The target is the bacterial ribosomal silencing factor RsfS: MDEGALLHAAIDLIAEKKGQRTVVIDLREVSIPTGYFVITAADNPAHVKAIVSNLMEKFPQKALHREGVSERRWVVLDYGEIVIHVFLSETRDFYDIESLWADRIVEMEAPTS

The starting antibody Fv, numbered sequentially along each chain, is: VH: QVQLQESGPGLVAPSQSLSITCTVSGFSLTESDINWVRQPPGKGLEWLGMIMTSGIVAYNSALKSRLSISKDNSKSQVFLKMNSLHTDDTARYYCARSVEYALAYWGQGTTLTVSS VL: DIVLTQSPASLSASVGETVTITCRASGNIKKRLAWYQQKQGKSPQLLVYSYFKLADGVPSRFSGSGSGTQYSLKINSLQPEDFGSYYCQHIKKLPLTFGGGTKLEIK

The predicted pose of the binder on its target:
Amino acid sequence: MDEGALLHAAIDLIAEKKGQRTVVIDLREVSIPTGYFVITAADNPAHVKAIVSNLMEKFPQKALHREGVSERRWVVLDYGEIVIHVFLSETRDFYDIESLWADRIVEMEAPTS
Amino acid sequence: QVQLQESGPGLVAPSQSLSITCTVSGFSLTESDINWVRQPPGKGLEWLGMIMTSGIVAYNSALKSRLSISKDNSKSQVFLKMNSLHTDDTARYYCARSVEYALAYWGQGTTLTVSS
Amino acid sequence: DIVLTQSPASLSASVGETVTITCRASGNIKKRLAWYQQKQGKSPQLLVYSYFKLADGVPSRFSGSGSGTQYSLKINSLQPEDFGSYYCQHIKKLPLTFGGGTKLEIK
């Protein structure tokens, strides 16, 4: 499955559980060994769990590494080419990691028509 | 028992580079963010940056072009590197562990003097 | 970047007095503020986090208060061990910044 299809799958699975402010960062020209970050937010720990569980159950690949799953404040699901970040909204606001690569944020086409 | 300890070169010439190591014990670097803070003699505290549990780094805006923070989780070590040193970089350098975003645990600090 | 203006820069007081140190933020930090104490020649130590919560082992004569952009640290009935420097720090969002510090000296 190509990376574009995997990104859309991640976005769709996040949206099924009402993930908030979802962004994609293109890291293919950065020195870290991943192609993309997908970043989303949730209102509370149960909402984080809902998003994470949906991804772990339905994403077409198995995560190579997982961090933060039990604490549900900042969950990292590392799929190699794609790393998915699921934050509590206030935790995301504190770290603001997408601003580190603001010029690399990819506009994924939304159904506006 | 949570402990942090900084070690560095002590004295460095201008235009050279600084490398300081923070060695931690009593907790895992996969569980806590580590901050670097410096204090020039007789002056206040200046936050330099943070390495997050994920390995992502945020830096002081004014110093970003000269700073590099990295870690080795397996060695329980965090590294601060600073290039193009000036005499203004003379300070005591601390590492500190975040708990609930506040700097709850501090190392003793290590003094860097930048002098010809 | 959020700028913290701390006042006064220095303060002299006697044992037993009550003092107040203030910290003003350049934007609303929504009560996400910490206070640190630094005794001469020592590392800073956390006193207060979440603007009012005392760190472990901190005596109840210390109290933090404030909201929005204005915060205070109050020290009731000063003791000899309270003399030193005090710093506020916002913990609202990265990058973190400290106030300029207040040096509290014995009169």
């Amino acid at each position: 499955m190509d990376e574009g299809a995997l990104l859309h799958a991640a976005i769709d699975l996040i949206a099924e559980k009402k993930g908030q402010r979802t962004v994609v960062i293109d890291l293919r020209e950065v020195s870290i060994p991943t192609g993309y970050f997908v970043i989303t937010a949730a209102d509370n720990p149960a909402h984080v769990k809902a998003i994470v569980s949906n991804l772990m159950e339905k994403f077409p690949q198995k995560a190579l590494h997982r961090e933060g799953v039990s604490e549900r404040r900042w969950v990292v699901l590392d799929y190699g080419e794609i790393v998915i970040h699921v934050f509590l909204s206030e935790t995301r606001d504190f770290y603001d990691i997408e601003s580190l690569w603001a010029d690399r944020i990819v506009e994924m086409e939304a159904p506006t028509s | 028992q949570v402990q942090l300890q900084e070690s560095g070169p002590g004295l460095v010439a201008p235009s050279q580079s600084l490398s300081i190591t923070c060695t931690v014990s009593g907790f895992s670097l996969t569980e806590s963010d580590i901050n670097w803070v410096r204090q020039p003699p007789g002056k206040g505290l200046e936050w330099l940056g943070m390495i997050m549990t994920s390995g992502i780094v945020a830096y002081n805006s004014a110093l970003k072009s000269r700073l590099s923070i990295s870690k080795d989780n397996s060695k329980s070590q965090v590294f601060l590197k600073m290039n193009s040193l000036h005499t203004d970089d003379t300070a005591r350098y601390y590492c500190a562990r975040s708990v609930e975003y506040a700097l709850a645990y501090w190392g003793q600090g290590t003094t860097l003097t930048v002098s010809s | 970047d959020i700028v913290l203006t701390q006042s006064p820069a220095s303060l002299s007081a006697s044992v037993g007095e009550t003092v107040t140190i203030t910290c003003r933020a350049s934007g609303n930090i929504k009560k996400r503020l910490a206070w640190y104490q630094q005794k001469q020649g020592k590392s800073p130590q956390l006193l207060v986090y979440s603007y009012f919560k005392l760190a472990d082992g901190v005596p109840s004569r210390f109290s933090g208060s404030g909201s929005g952009t204005q915060y205070s640290l109050k020290i009731n009935s000063l003791q000899p061990e309270d003399f030193g420097s005090y710093y506020c720090q916002h913990i609202k969002k990265l990058p973190l910044t400290f106030g300029g510090g207040t040096k509290l000296e014995i009169k």

All structures and binding effects here are computed, not measured.

Trial 1. In the starting design, the first baseline, VH M50 in CDR-H2 rests against target F94, which VL I91 in CDR-L3 only grazes. What does VH M50->F + VL I91->D do?

Result: Computed binding falls sharply, and the baseline stays. No reliable pose emerges, so crowding or a buried charge near target F94 are only guesses.

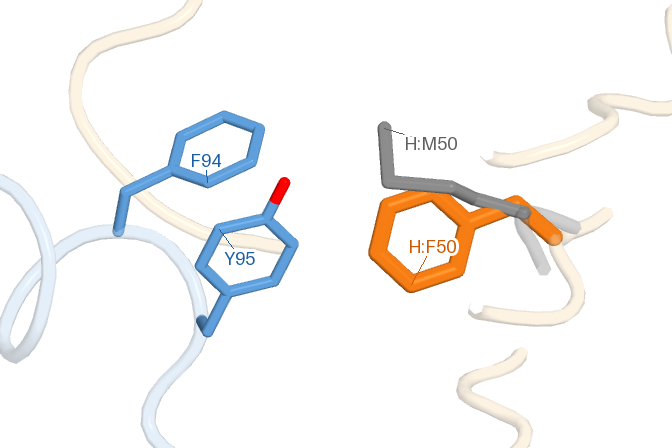
VH M50->F beside target F94 and Y95, with the old side chain gray, the new one orange and target residues blue. The close-ups each come from a single predicted structure, whose polar contacts are dashed; the description keeps to bonds found in a majority of the models.

Trial 2. VH S54 in CDR-H2 lies against W74, on a target strand. How does VH S54->V fare?

Result: The modelled interaction gets stronger, and this becomes the baseline. Valine keeps the contact, and its nonpolar surface probably suits the tryptophan ring better than a hydroxyl does.

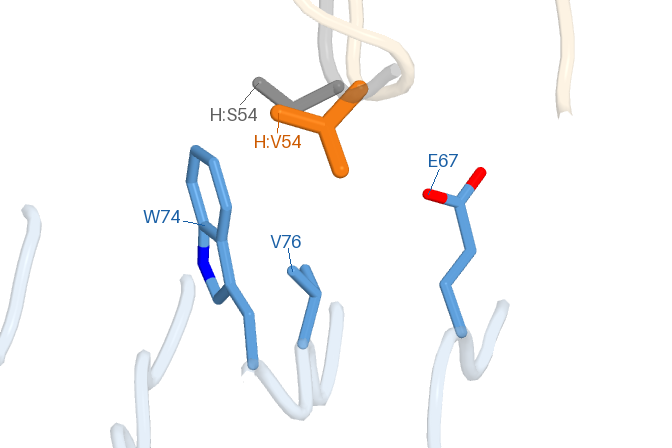
VH S54->V with target E67, W74 and V76.

Trial 3. VL I91 makes only glancing contact with target F94. What follows from VL I91->G?

Result: Computed binding goes up, and glycine is carried forward. It still skims target F94, while VH Y101 loses its packing against target Y95. These contacts do not explain the gain.

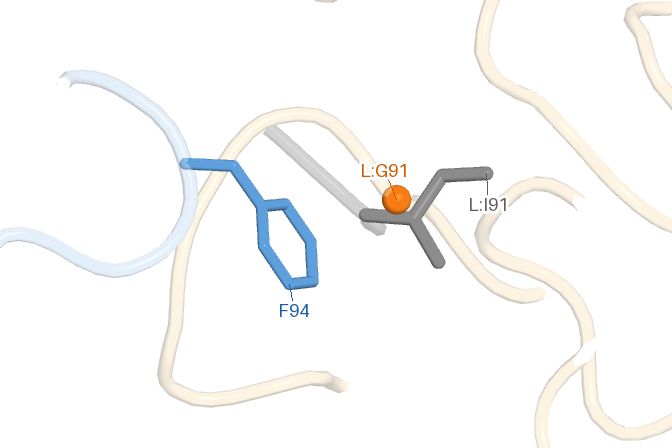
VL I91->G next to target F94.

Trial 4. VH V54 now touches target W74 and V76, VL R32 in CDR-L1 forms a salt bridge with target E90, and VL G91 skims target F94. What about VH V54->I + VL R32->Q + VL G91->R?

Result: This is expected to be a much weaker binder and is dropped. VH I54 keeps valine's contacts, VL Q32 loses hold of the target, and VL R91 only brushes F94. The lost salt bridge or the bulky new charge could be responsible.

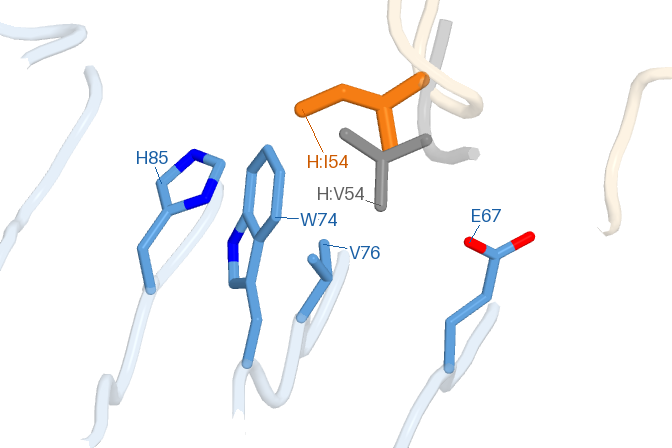
VH V54->I among target E67, W74, V76 and H85.

Trial 5. With VH V54 against target W74 and V76, what does VH V54->I do alone?

Result: Computed binding is essentially unchanged, so valine stays. Isoleucine touches only W74 here. Either branched side chain seems adequate, which points to the VL substitutions as the problem in trial 4.

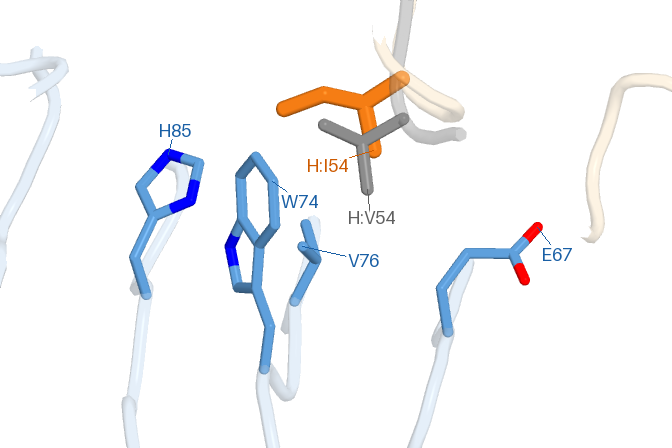
VH V54->I with target E67, W74, V76 and H85.

Trial 6. VH A58 in CDR-H2 has no lasting target contact, and VH Y101 in CDR-H3 leans on target F94. What is the effect of VH A58->K + VH Y101->H?

Result: The pair is superior by the score and enters the baseline. VH K58 forms a salt bridge with target D96, hydrogen-bonds to S99 and the backbone of Y95 and D96, and lies against L100. VH H101 stays on target F94. The lysine's network is a plausible cause, though the substitutions are not separated.

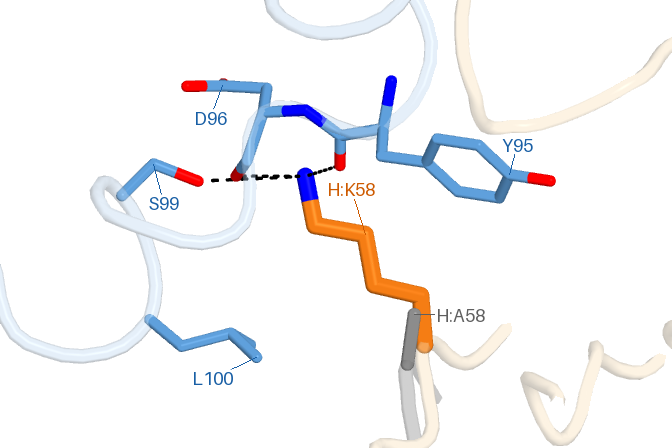
VH A58->K with target Y95, D96, S99 and L100.

Trial 7. VH D33 in CDR-H1 touches and hydrogen-bonds to target Y95, while VL L96 in CDR-L3 meets target F94. How does VH D33->E + VL L96->V compare?

Result: The modelled interaction gets weaker, and neither is kept. Both retain their contacts, and VH H101 gains one with target Y95. The longer acid or shorter hydrophobe may fit less snugly, but the contacts show no clear cause.

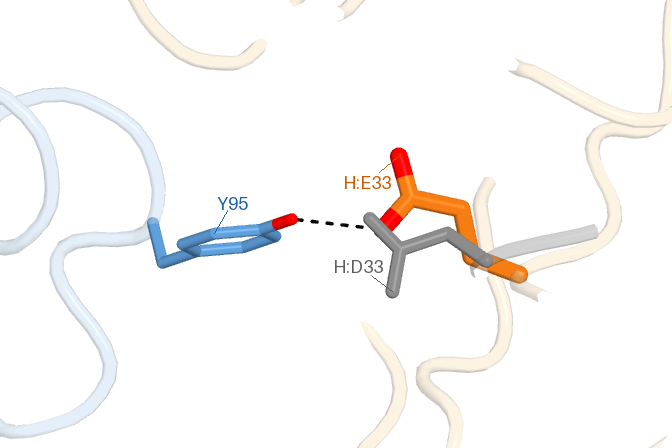
VH D33->E beside target Y95.

Trial 8. VH K58 bonds to target Y95, D96 and S99. VL L94 in CDR-L3 touches target F94 and Y95, with a backbone-to-backbone hydrogen bond to F94, which VL L96 also contacts. What does VH K58->Y + VL L94->I + VL L96->I do?

Result: Computed binding goes down steeply, leaving the baseline in place. The isoleucines preserve the leucines' contacts, but VH Y58 keeps only the one with target L100. VH M50 also leaves target F94 and Y95, and VH I56 leaves target I97. Lost polar bonds and looser packing may both contribute.

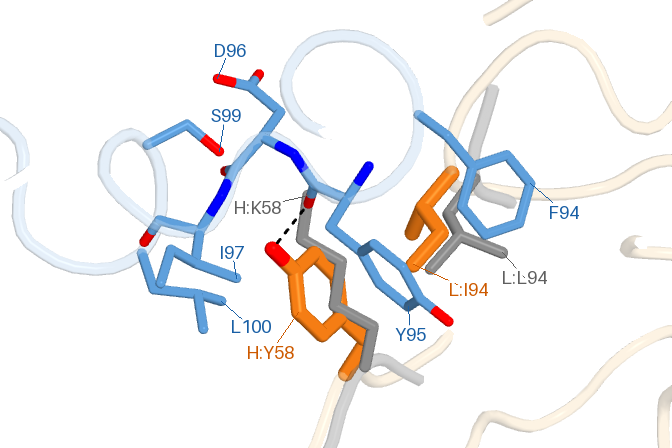
VH K58->Y + VL L94->I along target F94, Y95, D96, I97, S99 and L100.

Trial 9. VL L94 sits against target F94 and Y95 and bonds to the F94 backbone. What happens with VL L94->F?

Result: The variant is far inferior by the score and is discarded. The ring touches both residues, but the backbone bond disappears, as do the salt bridges from VH K58 and VL R32 and the VH M50 contact with target Y95. The extra bulk probably nudges the partners out of alignment.

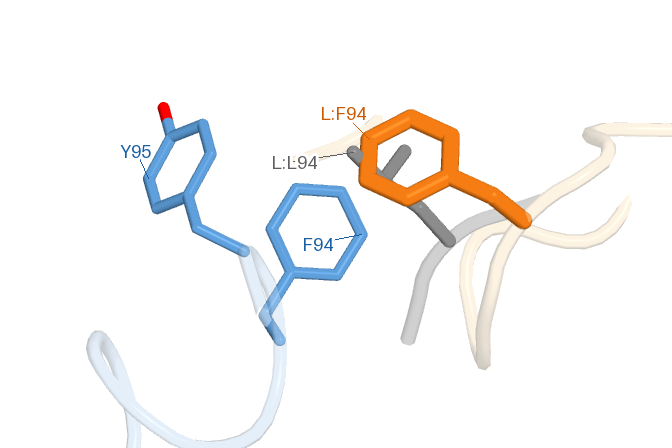
VL L94->F against target F94 and Y95.

Trial 10. VH K58 pairs with target D96, VH H101 touches target F94, and VL R32 pairs with target E90. How does VH K58->R + VH H101->Y + VL R32->K fare?

Result: A weaker binder is expected, so the baseline holds. VH Y101 and VL K32 keep those contacts. VH R58 retains the backbone bonds and target L100 but misses the D96 salt bridge and S99, and VH I56 loses target W101. Lysine's shape may matter as well as its charge, though this trial cannot isolate that.

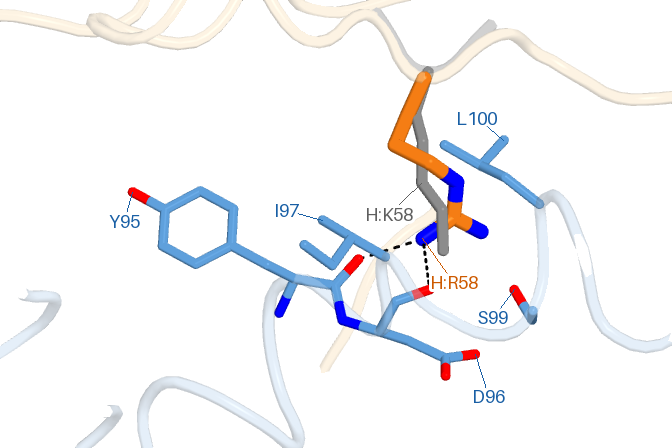
VH K58->R with target Y95, D96, I97, S99 and L100.

Trial 11. VH K58 bonds to target D96, S99 and the nearby backbone, and touches L100. What does VH K58->E do?

Result: Computed binding goes down, and lysine stays. Only the L100 contact survives. Glutamate cannot donate lysine's hydrogen bonds and probably repels target D96.

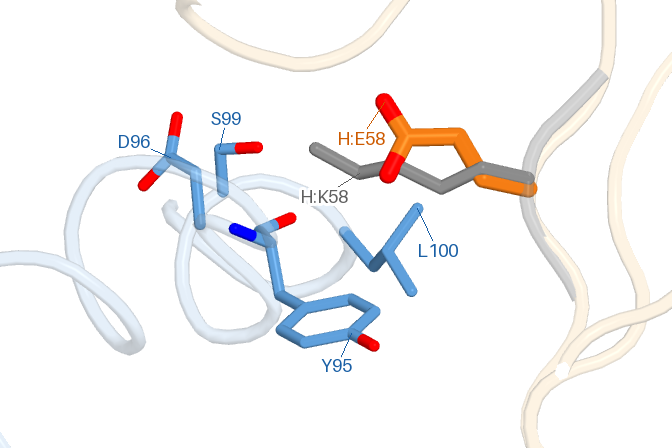
VH K58->E with target Y95, D96, S99 and L100.

Trial 12. VH D33 touches and hydrogen-bonds to target Y95. What about VH D33->L?

Result: The modelled interaction gets much weaker, and leucine is rejected. It touches Y95 without the hydrogen bond, while VH M50 loses target F94 and VH V54 loses target W74. That bond likely helps seat the neighboring contacts.

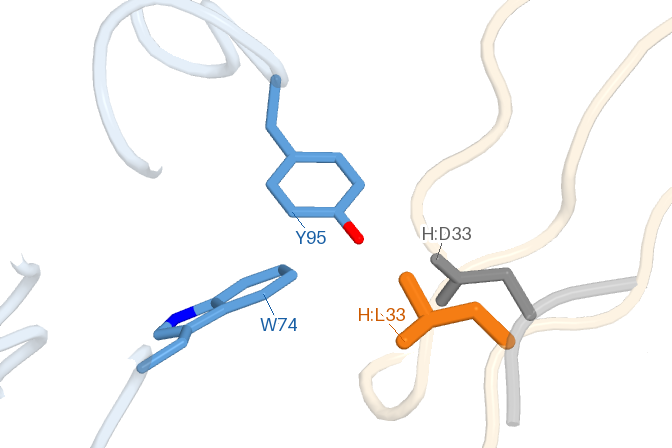
VH D33->L near target W74 and Y95.

Trial 13. Starting again from VH D33 bonded to target Y95, what does VH D33->Y do?

Result: Computed binding drops heavily, so aspartate remains. The antibody adopts a different pose, with the tyrosine against target D2, P111, T112 and S113, hydrogen-bonding to D2 and the T112 backbone. The ring may be too large for the original site.

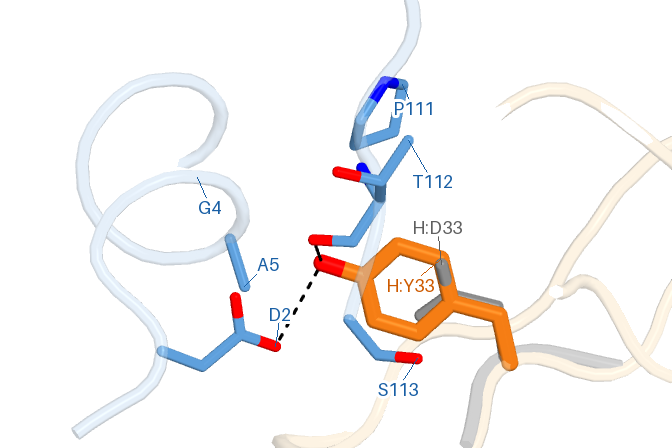
VH D33->Y with target D2, G4, A5, P111, T112 and S113, the old binder overlaid on the new pose.

Trial 14. VH I56 in CDR-H2 nestles against target F37, I97 and W101. What follows from VH I56->R?

Result: This is expected to be a far weaker binder and is set aside. The model finds no dependable pose, perhaps because a long, charged side chain suits this hydrophobic patch poorly.

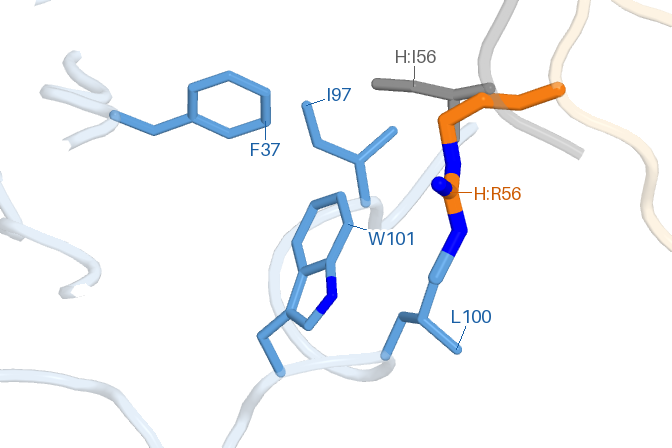
VH I56->R with target F37, I97, L100 and W101.

Trial 15. VL Y51 in CDR-L2 makes no persistent target contact, while VL G91 and VL K92 in CDR-L3 just brush target F94. How does VL Y51->D + VL G91->I + VL K92->L compare?

Result: The modelled interaction gets stronger, and all three join the baseline. VL D51 stays out of contact, and the other two still only graze F94. Target Y95 gains contact with VH H101 and loses it with VH M50. Less positive charge or a reshaped loop might help, but the contacts give no clear answer.

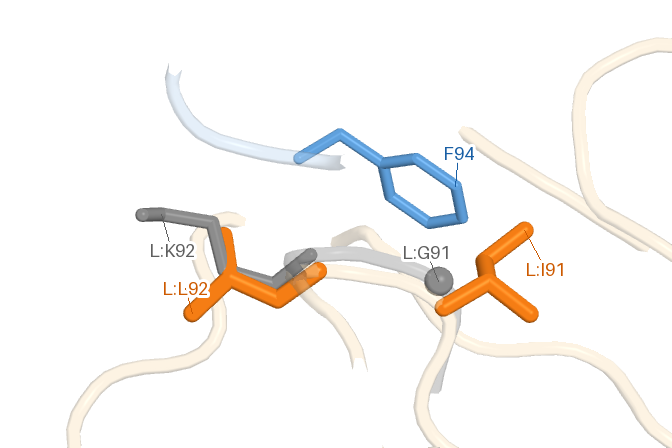
VL G91->I + VL K92->L near target F94.

Trial 16. VL K93 in CDR-L3 lightly touches target D93 and F94, and VL L96 rests on target F94. What does VL K93->S + VL L96->F do?

Result: The design is far inferior by the score, and the baseline stands. No trustworthy pose is found. Crowding at target F94 is possible, but neither substitution is tested alone.

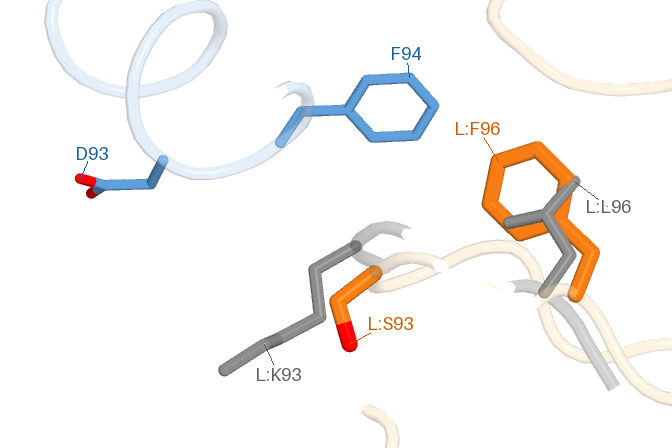
VL K93->S + VL L96->F with target D93 and F94.

The best design comes from trial 15 and is expected to be a much stronger binder than the start, with a confidently modelled interface. It carries VH S54->V + VH A58->K + VH Y101->H + VL Y51->D + VL K92->L, with VL 91 back at isoleucine.

Its sequence is: VH: QVQLQESGPGLVAPSQSLSITCTVSGFSLTESDINWVRQPPGKGLEWLGMIMTVGIVKYNSALKSRLSISKDNSKSQVFLKMNSLHTDDTARYYCARSVEHALAYWGQGTTLTVSS VL: DIVLTQSPASLSASVGETVTITCRASGNIKKRLAWYQQKQGKSPQLLVYSDFKLADGVPSRFSGSGSGTQYSLKINSLQPEDFGSYYCQHILKLPLTFGGGTKLEIK

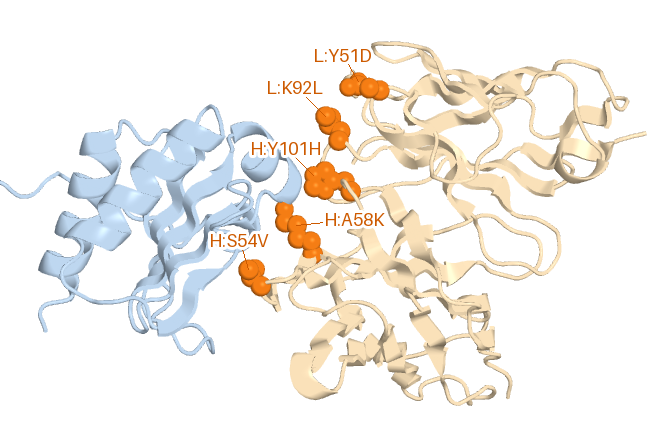
The final complex, target pale blue and binder pale orange, with side chains that differ from the start as orange spheres.

The predictions favor a close fit around the target's helical F94 and Y95, supplied by VH M50, VH H101, and leucines at VL 94 and 96, with the VL 94 backbone bond intact. The target's hydrophobic W74, F37 and I97 are best met by nonpolar side chains: VH M52, valine or isoleucine at VH 54, and VH I56. The favored polar anchors are a short acid at VH 33 for target Y95, lysine at VH 58 for target D96 and S99, and a positive residue at VL 32 for target E90. The predictions argue against larger rings at VH 33 or VL 94, leucine at VH 33, arginine at VH 56 and an acid at VH 58. Less certainly, since these appear only in combinations, they disfavor phenylalanine at VH 50 or VL 96 and a charge at VL 91.